# Antibody Fv substitutions against a DUF4288 domain

The target is a DUF4288 domain-containing protein from Bacillaceae: MYNWLSIKVVANQRQDDQAAQDTYEFFHDILTEDHLVSDLSVEVSHEYYVVHYRQNGEEDSKKFPVELIEALLTSIENEPKYNHQ

The starting Fv, numbered sequentially along each chain: VH: QVQLVQSGAEVKKPGASVKVSCKASGYTFTKYDINWVRQAPGQGLEWMGLIEPKDNIKNYAQKLQGRVTMTTDTSTSTAYMELRSLRSDDTAVYYCARYDKKTNFDYWGQGTLVTVSS VL: DIQMTQSPSSLSASVGDRVTITCKASQNVYNSLGWYQQKPGKAPKRLIYSASNLASGVPSRFSGSGSGTEFTLTISNLQPEDFATYYCQQHLGFYVTFGQGTKLEIK

The predicted pose of the binder on its target:
Amino acid sequence: MYNWLSIKVVANQRQDDQAAQDTYEFFHDILTEDHLVSDLSVEVSHEYYVVHYRQNGEEDSKKFPVELIEALLTSIENEPKYNHQ
Amino acid sequence: QVQLVQSGAEVKKPGASVKVSCKASGYTFTKYDINWVRQAPGQGLEWMGLIEPKDNIKNYAQKLQGRVTMTTDTSTSTAYMELRSLRSDDTAVYYCARYDKKTNFDYWGQGTLVTVSS
Amino acid sequence: DIQMTQSPSSLSASVGDRVTITCKASQNVYNSLGWYQQKPGKAPKRLIYSASNLASGVPSRFSGSGSGTEFTLTISNLQPEDFATYYCQQHLGFYVTFGQGTKLEIK
């Protein structure tokens, strides 16, 4: 879940970054196809990301600090080599 | 060619709910996100949230958490925004907008006036 | 939340003038910033995306600059159709925030 959400944040911000899009699709497929996760939704607050999902017929959620999830995006956005068109 | 057509104006009483539709045409619906933005009379633009039709992912403005639900019907290329427990300060024009992370809000619906009064 | 503050809140100018509208972010938004024009009774119209890219169909007298926390919209050689309200907007991450708006009026 963490890897999926972390790369989703990057892929959302950088929609013309094909490597980020491919990595997102890879982790999304692992969740939905290998782990049978469905009904994914993301709730964002000032302090937390909350991922809501369904697995094995049950609804559940996982909570992640904003700083933890956005760390990869922050690193990429501060690195000049990743900001080329 | 890209077009977002919203449902008509609505008048509601406090405590009711409203559901505004936004029918998209001229592009692949699941390729872009739909954002909702409202504007109270004489006020600025306020972002309400977004929905990603491809993966059914939603993100809501913090002040609206618990009162708003955004959905899509991919078979009709239509997005919906439902706002519950309406108050008079929810009186606004409600816009849907197509979103791309590179090009931002490139196409907007015509707006839907929702009036909340007793 | 990232707050966006526009300056000035209103501005009077004449046709042919050059005007500048400033937008400050409460934290680094990189280049994830747009500018929009809105006329009364109409939906907003995109002018600038990614801080400095002119949207298709927008006259070249509009330009955007800046990055990080401070951004500028410049309108050169003002035309009658440019009298409107202007908004900056950040879209870093999952949050979107608009500035409070700048009303550009005819002098």
């Amino acid at each position: 879940m963490y890897n999926w959400l972390s790369i989703k944040v990057v892929a959302n911000q950088r929609q013309d970054d094909q490597a980020a899009q491919d990595t997102y699709e890879f982790f999304h497929d692992i969740l939905t196809e290998d782990h049978l996760v469905s009904d994914l939704s993301v709730e964002v607050s000032h302090e937390y990301y909350v991922v809501h999902y369904r697995q094995n017929g049950e609804e559940d959620s996982k909570k992640f600090p904003v700083e933890l999830i956005e760390a990869l995006l922050t690193s990429i956005e501060n690195e000049p080599k990743y900001n080329h068109q | 060619q890209v077009q977002l057509v919203q449902s008509g104006a609505e008048v509601k009483k406090p405590g009711a709910s409203v559901k505004v539709s936004c029918k998209a045409s001229g592009y692949t619906f699941t390729k872009y996100d739909i954002n909702w933005v409202r504007q109270a009379p004489g006020q600025g633009l306020e972002w309400m949230g977004l929905i990603e039709p491809k993966d059914n992912i939603k993100n809501y403005a913090q002040k609206l958490q618990g009162r708003v639900t955004m959905t899509t019907d991919t078979s009709t290329s239509t997005a919906y925004m439902e706002l519950r427990s309406l108050r008079s300060d929810d009186t606004a024009v409600y816009y849907c907008a197509r979103y791309d992370k590179k090009t931002n809000f490139d196409y907007w619906g015509q707006g839907t006036l929702v009036t909340v009064s007793s | 939340d990232i707050q966006m503050t526009q300056s000035p809140s209103s501005l009077s100018a004449s046709v042919g003038d050059r005007v500048t509208i400033t937008c400050k972010a409460s934290q680094n938004v990189y280049n994830s910033l747009g500018w929009y024009q809105q006329k009364p009774g109409k939906a907003p119209k995109r002018l600038i995306y990614s801080a400095s890219n002119l949207a298709s169909g927008v006259p070249s007298r509009f330009s955007g600059s800046g990055s990080g926390t401070e951004f500028t919209l410049t309108i050169s050689n003002l035309q009658p159709e440019d009298f409107a309200t202007y908004y900056c907007q950040q879209h870093l991450g999952f949050y979107v925030t608009f500035g409070q708006g700048t009303k550009l009026e005819i002098k």

All structures and binding outcomes here are computational predictions, and none has been measured.

## Step 1: VH D to N at position 55 and D to K at 100

Problem: Comment on whether these substitutions favour or disfavour predicted binding.

Solution: They do neither. Both remove a negative charge, in CDR-H2 and CDR-H3 respectively, but neither design docks convincingly, so there are no contacts to compare. The starting design remains the incumbent.

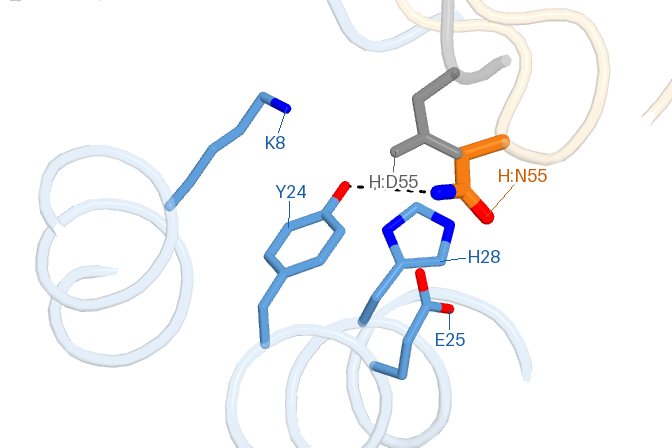
VH D to N at position 55 near target K8 and Y24, with old side chains gray, new ones orange and target residues blue. In every panel, a dashed line is a polar contact in that particular model; the text follows the consensus of the predictions, so the two can differ.

## Step 2: VH Y to K at position 99 and K to F at 101; VL Y to F at 30

Problem: Do these substitutions strengthen predicted binding?

Solution: Yes, greatly, and all three are carried forward. A defined pose emerges. In CDR-H3, VH K99 grazes target N12 and Q13, while VH F101 lies against target Q15. In CDR-L1, VL F30 rests on the target's helical E77 and N78. The rings plausibly supply broad packing surfaces, but no substitution can claim the gain alone.

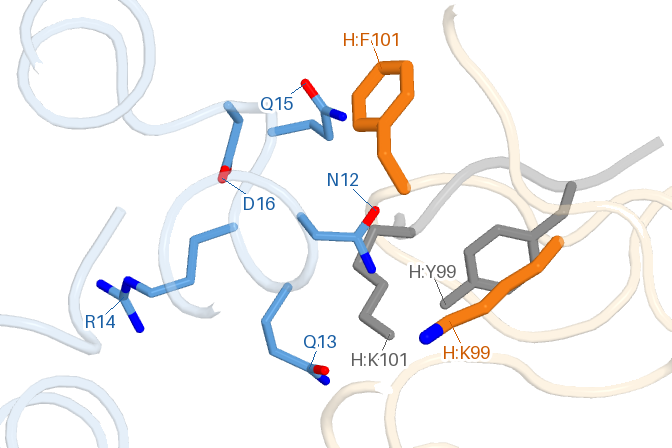
The VH substitutions at 99 and 101 beside target N12, Q13 and Q15.

## Step 3: VH D to S at position 33 and I to L at 57; VL F to L at 30

Problem: Does this combination sacrifice predicted binding strength?

Solution: Yes, severely, and no reliable pose survives. In the incumbent, VH D33 (CDR-H1) hydrogen-bonds to target N12, VH I57 (CDR-H2) packs against target K8 and V42, and VL F30 covers target E77 and N78. Shorter reach, altered branching or the missing ring could each be responsible.

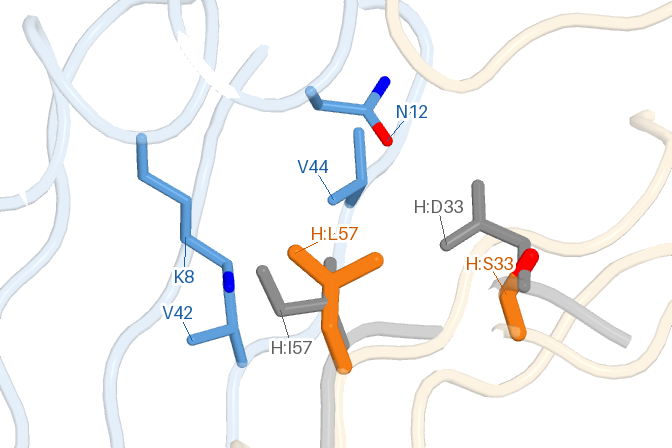
The VH substitutions at 33 and 57 with target K8, N12 and V42.

## Step 4: VH F to W at position 101; VL F to M at 30 and F to I at 94

Problem: Is this variant expected to hold onto the target as well as before?

Solution: No, far less well, and its placement becomes uncertain. Three phenylalanine contacts change together: VH 101 with target Q15, VL 30 with target E77 and N78, and VL 94 (CDR-L3) with target V9, N12 and Y49. Tryptophan may crowd its site, or the nonaromatic replacements may fit poorly.

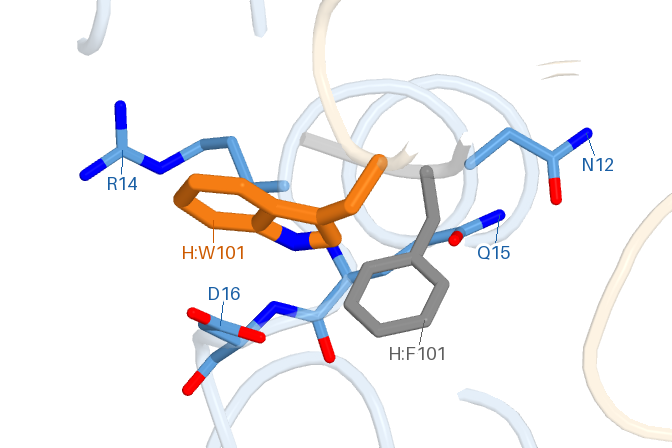
VH F to W at position 101 near target Q15 and D16.

## Step 5: VL F to Y at position 30, N to S at 31 and L to F at 92

Problem: Would these substitutions be a step backward for predicted binding?

Solution: No, more like standing still, so the incumbent stays. VL Y30 keeps the packing against target E77 and N78, suggesting either ring serves. VL S31 gives up a faint contact with target E77. In CDR-L3, VL F92 packs against target L73, which leucine only brushes. Small gains and losses may cancel.

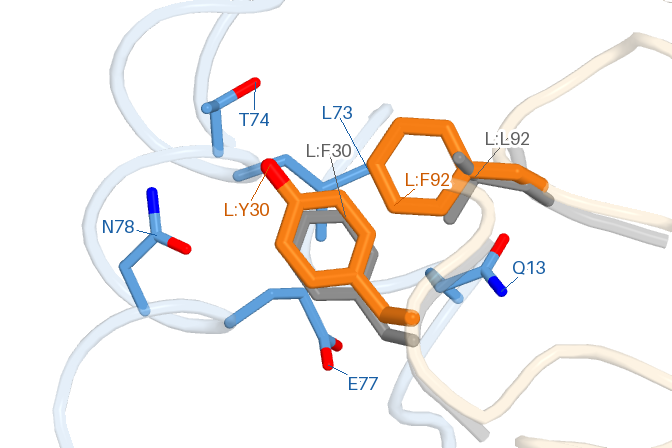
The VL substitutions at 30 and 92 along target L73, E77 and N78.

## Step 6: VH D to S at position 55

Problem: Comment on how this substitution affects predicted binding.

Solution: It strongly disfavours binding, leaving no credible pose. VH D55 forms a salt bridge with target K8, hydrogen-bonds to target Y24 and H28, and packs against target W4 and Y24. Serine is shorter and uncharged, so it probably cannot sustain this network. As a lone substitution, it shows that this position matters.

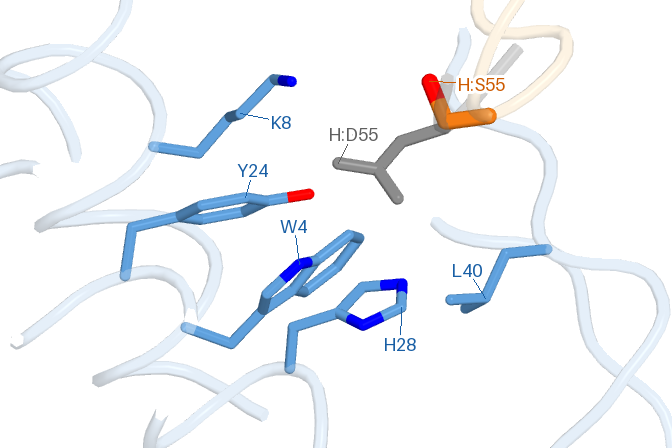
VH D to S at position 55, overlaid on the incumbent's pose, with target W4, K8, Y24 and H28.

## Step 7: VH I to Y at position 57 and K to D at 58; VL Y to N at 95

Problem: Does this set strengthen binding in the model?

Solution: No, binding gets much weaker and docking becomes unreliable. In the incumbent, VH I57 packs against target K8 and V42, and VH K58 pairs its backbone with the target strand at V42 and V44. VL Y95 (CDR-L3) packs against target V44 and E70, hydrogen-bonding to E70 and the S45 backbone. Added bulk, reversed charge and lost reach are all possible causes.

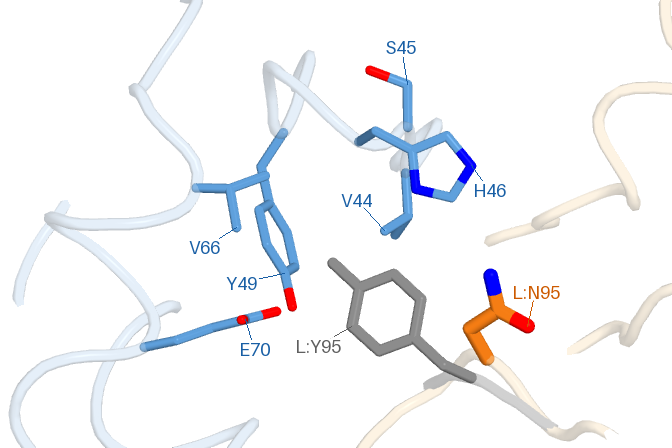
VL Y to N at position 95, overlaid on the incumbent's pose, with target V44, S45 and E70.

## Step 8: VH D to H at position 55 and K to N at 102; VL Y to F at 95

Problem: Do these substitutions sacrifice computed binding strength?

Solution: Yes, heavily, and the pose shifts. VH H55 hydrogen-bonds to target E25 and H28 but lacks the salt bridge to target K8. VL F95, without a hydroxyl, retains only target V44, and VH N102 (CDR-H3) loses slight contacts around target D16. VH D33 also releases target N12. The new bonds apparently cannot repay these losses.

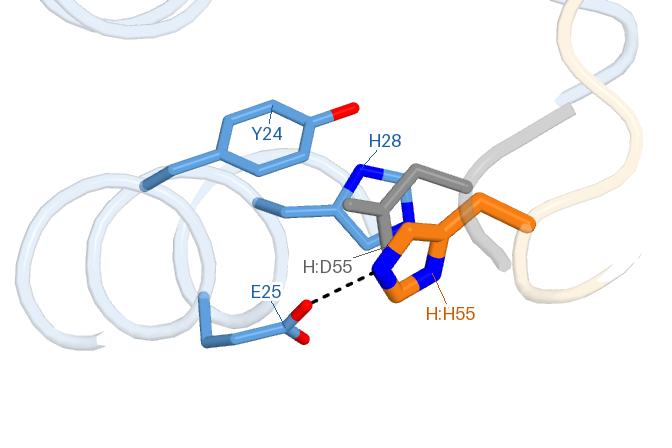
VH D to H at position 55 with target Y24, E25 and H28, the incumbent overlaid on the new pose.

## Step 9: VL L to Y at position 92 and F to Y at 94

Problem: Does the modelled variant still hold on as well as before?

Solution: No, it holds on less well. VL Y92 packs against target L73 and gains a hydrogen bond to target T74, while VL Y94 keeps the phenylalanine's partners. The local contacts therefore do not explain the decline. It may reflect changes elsewhere, as VH D33 loses target N12 and VH E52 loses target K8.

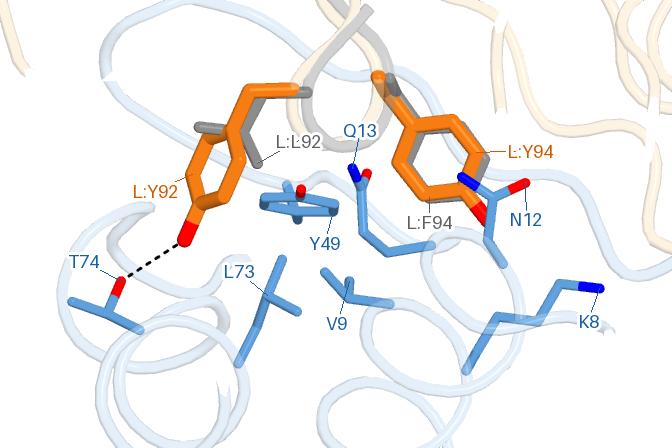
The VL tyrosines at 92 and 94 with target V9, N12, Y49, L73 and T74.

## Step 10: VH D to G at position 55

Problem: Would this substitution set predicted binding back?

Solution: Yes, binding worsens sharply, with no dependable pose. Glycine has no side chain to pair with target K8 or bond to target Y24 and H28, and it may loosen CDR-H2. As with serine, losing the carboxylate is the likely cost.

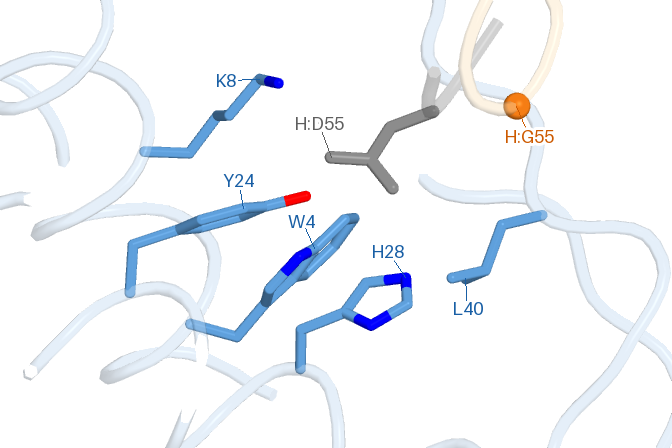
VH D to G at position 55, overlaid on the incumbent's pose, with target K8, Y24 and H28.

## Step 11: VL S to N at position 32

Problem: Comment on whether this substitution favours predicted binding.

Solution: It does, and the variant becomes the incumbent. In CDR-L1, serine hydrogen-bonds only to target Q13. Asparagine keeps that bond and adds one to target E77. Its longer amide can both donate and accept, which probably lets it bridge these two helical residues.

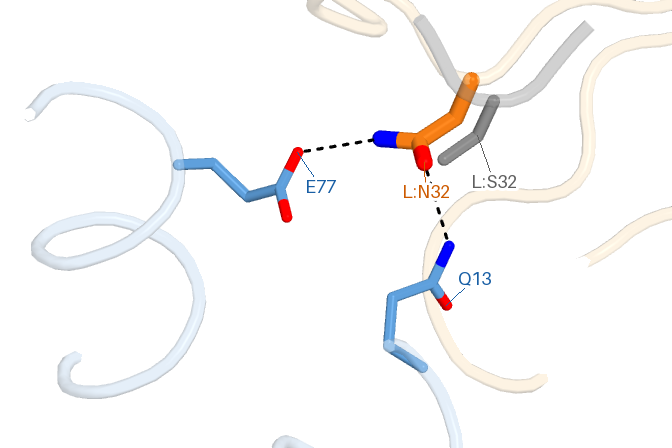
VL S to N at position 32 with target Q13 and E77.

## Step 12: VH I to F at position 57 and D to N at 100; VL G to S at 93

Problem: Is this trio predicted to strengthen binding?

Solution: No, binding gets far weaker, without a settled pose. A ring at VH 57 may be too large for isoleucine's place against target K8 and V42. Serine could disturb the CDR-L3 backbone where VL G93 hydrogen-bonds to target Q13. VH D100 only skims target Q15, though its charge might matter. These effects cannot be separated.

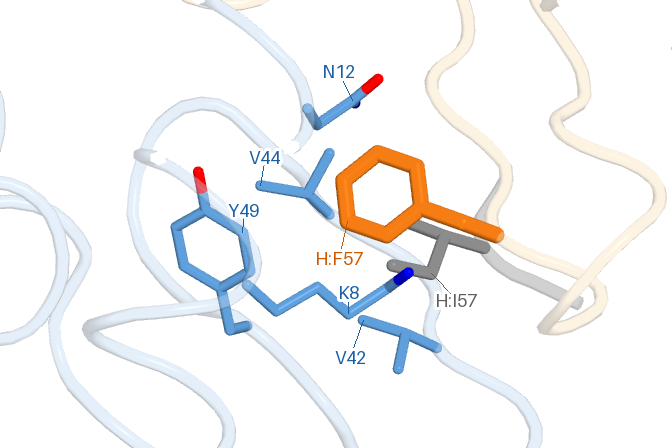
VH I to F at position 57 near target K8 and V42.

## Step 13: VH F to K at position 101

Problem: Does this substitution sacrifice expected binding strength?

Solution: Yes, a great deal. Lysine still lies against target Q15, but the backbone hydrogen bond to that residue disappears. A flexible, positive side chain near VH K99 and K102 may unsettle CDR-H3, although the contacts only partly explain so large a loss.

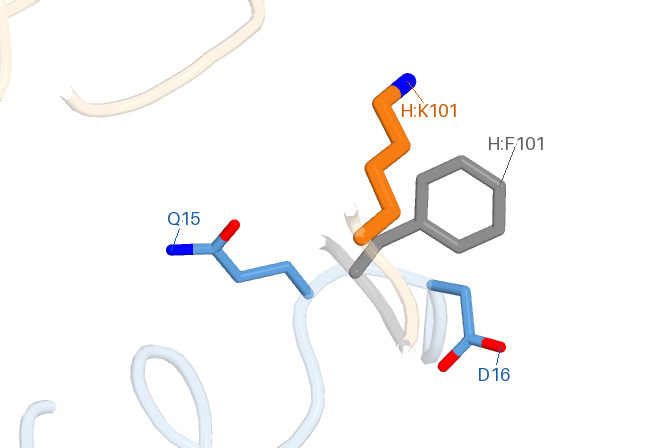
VH F to K at position 101 with target Q15 and D16.

## Step 14: VH D to N at position 55 and K to L at 58

Problem: Is this variant predicted to grip the target as well as the incumbent?

Solution: No, much less well, and it sits differently. VH N55 abandons target W4, K8 and Y24 for E25 and H28. VH L58 keeps the backbone pairing with target V42 but loses V44. Asparagine nearly matches aspartate in shape, which hints that charge matters, though the leucine may share responsibility.

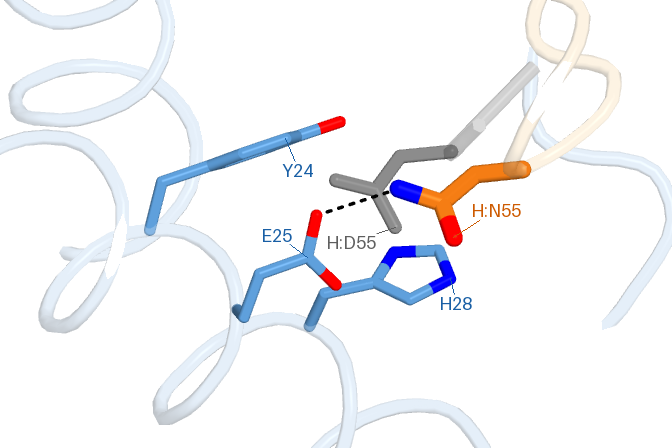
VH D to N at position 55 with target Y24, E25 and H28, the incumbent overlaid on the new pose.

## Step 15: VH N to L at position 59

Problem: Would this substitution be a step backward in the model?

Solution: Yes, predicted binding worsens greatly. This CDR-H2 residue trades packing on target V44 for V42, and the pose moves. VH D33, E52 and D55 lose contacts with target N12, K8 and W4 respectively. Leucine seems a natural partner for valine, yet here it apparently pulls the loop out of alignment.

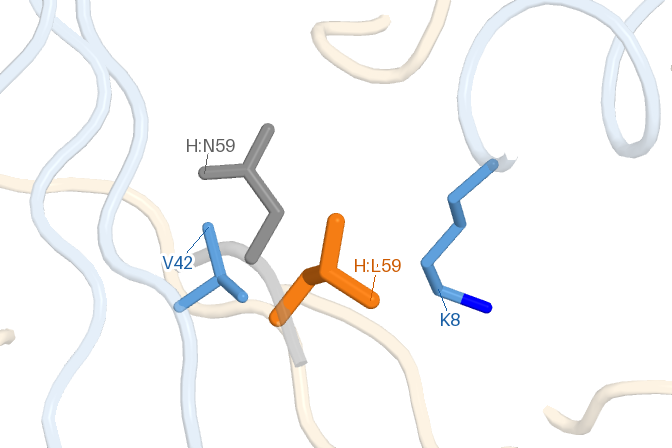
VH N to L at position 59 with target K8 and V42, the incumbent overlaid on the new pose.

## Step 16: VH D to S at position 33 and D to T at 55

Problem: Comment on the predicted effect of this pair on binding.

Solution: It strongly disfavours binding, and no clear pose remains. Short hydroxyl side chains replace the carboxylates that engage target N12 (from VH 33) and target K8 and Y24 (from VH 55). Given steps 6 and 10, the change at 55 could suffice, so the cost at 33 stays unresolved.

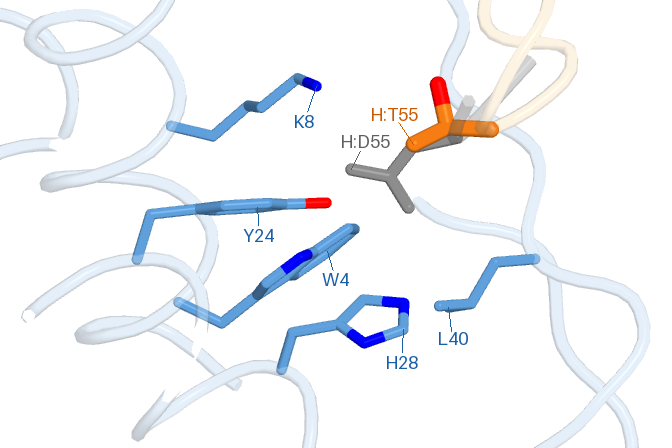
VH D to T at position 55, overlaid on the incumbent's pose, with target W4, K8 and Y24.

## Step 17: VL L to F at position 92 and Y to R at 95

Problem: Do these substitutions strengthen predicted binding?

Solution: Yes, and both join the incumbent. VL F92 spreads across target E70, L73 and T74, where leucine makes only glancing contacts. VL R95 gives up tyrosine's packing on target V44 but replaces its hydrogen bond to target E70 with a salt bridge. Fuller helix coverage and complementary charge may both contribute, since neither is tested alone.

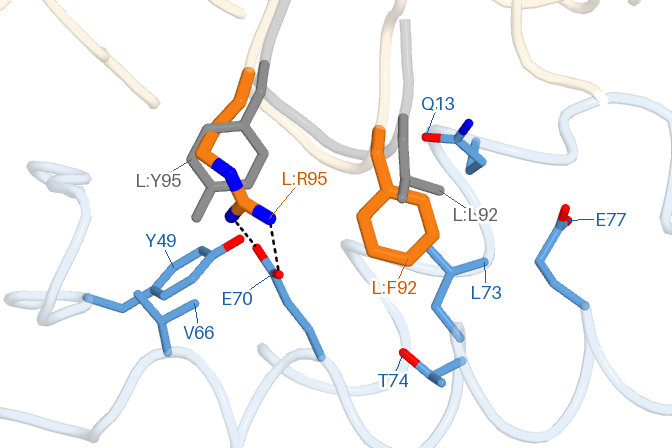
The VL substitutions at 92 and 95 with target E70, L73 and T74.

## Step 18: VH F to N at position 101

Problem: Does this substitution sacrifice modelled binding strength?

Solution: No, strength is about preserved, and the incumbent keeps phenylalanine. Asparagine likewise packs against target Q15 and D16 and makes a backbone hydrogen bond to Q15. This polar loop thus appears not to need a ring, suggesting that lysine's charge or flexibility is the difficulty in step 13.

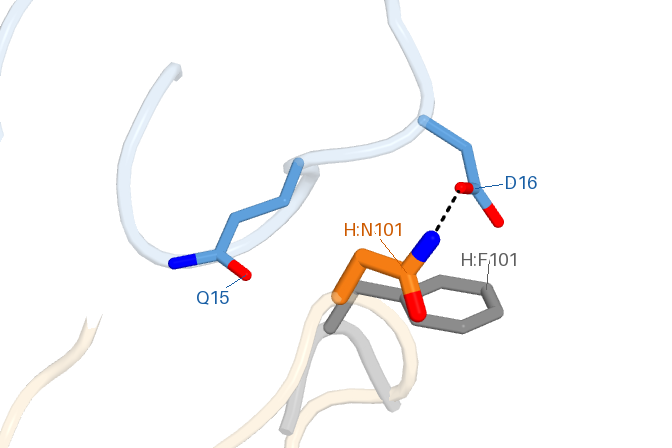
VH F to N at position 101 with target Q15 and D16.

## What the target wants from a binder

The best design comes from step 17 and is predicted to bind far better than the start. It carries VH K99 and F101 with VL F30, N32, F92 and R95.

Its sequence is: VH: QVQLVQSGAEVKKPGASVKVSCKASGYTFTKYDINWVRQAPGQGLEWMGLIEPKDNIKNYAQKLQGRVTMTTDTSTSTAYMELRSLRSDDTAVYYCARKDFKTNFDYWGQGTLVTVSS VL: DIQMTQSPSSLSASVGDRVTITCKASQNVFNNLGWYQQKPGKAPKRLIYSASNLASGVPSRFSGSGSGTEFTLTISNLQPEDFATYYCQQHFGFRVTFGQGTKLEIK

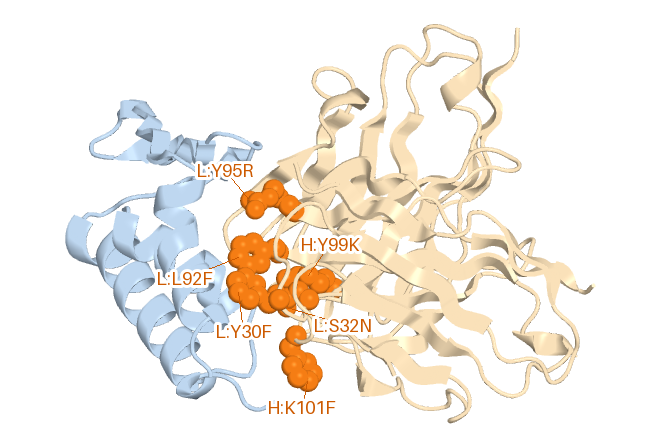
The final complex, with the target pale blue, the binder pale orange and side chains that differ from the start as orange spheres.

In VH, the predictions favour aspartate at 55, which joins VH E52 in pairing with target K8. They favour retaining VH 56 to 59 along the target's S41 to V44 strand, including isoleucine at 57 and asparagine at 59. VH D33 and K99 hydrogen-bond to target N12, while phenylalanine or asparagine at VH 101 suits target Q15 and D16.

In VL, they favour an aromatic ring at 30 against target E77 and N78, and an amide at 32 bridging target Q13 and E77. Phenylalanine at 92 together with arginine at 95 suits the target helix around E70, while VL G93 bonds to target Q13 and VL F94 covers target V9, N12 and Y49.

The clearest things to avoid are losing the carboxylate at VH 55, leucine at VH 59 and lysine at VH 101. Evidence against changing VH 33, 57 and 58 or VL 93 and 94 comes only from combined substitutions. New contacts tend not to help predicted binding when they come at the expense of those with target K8 and N12.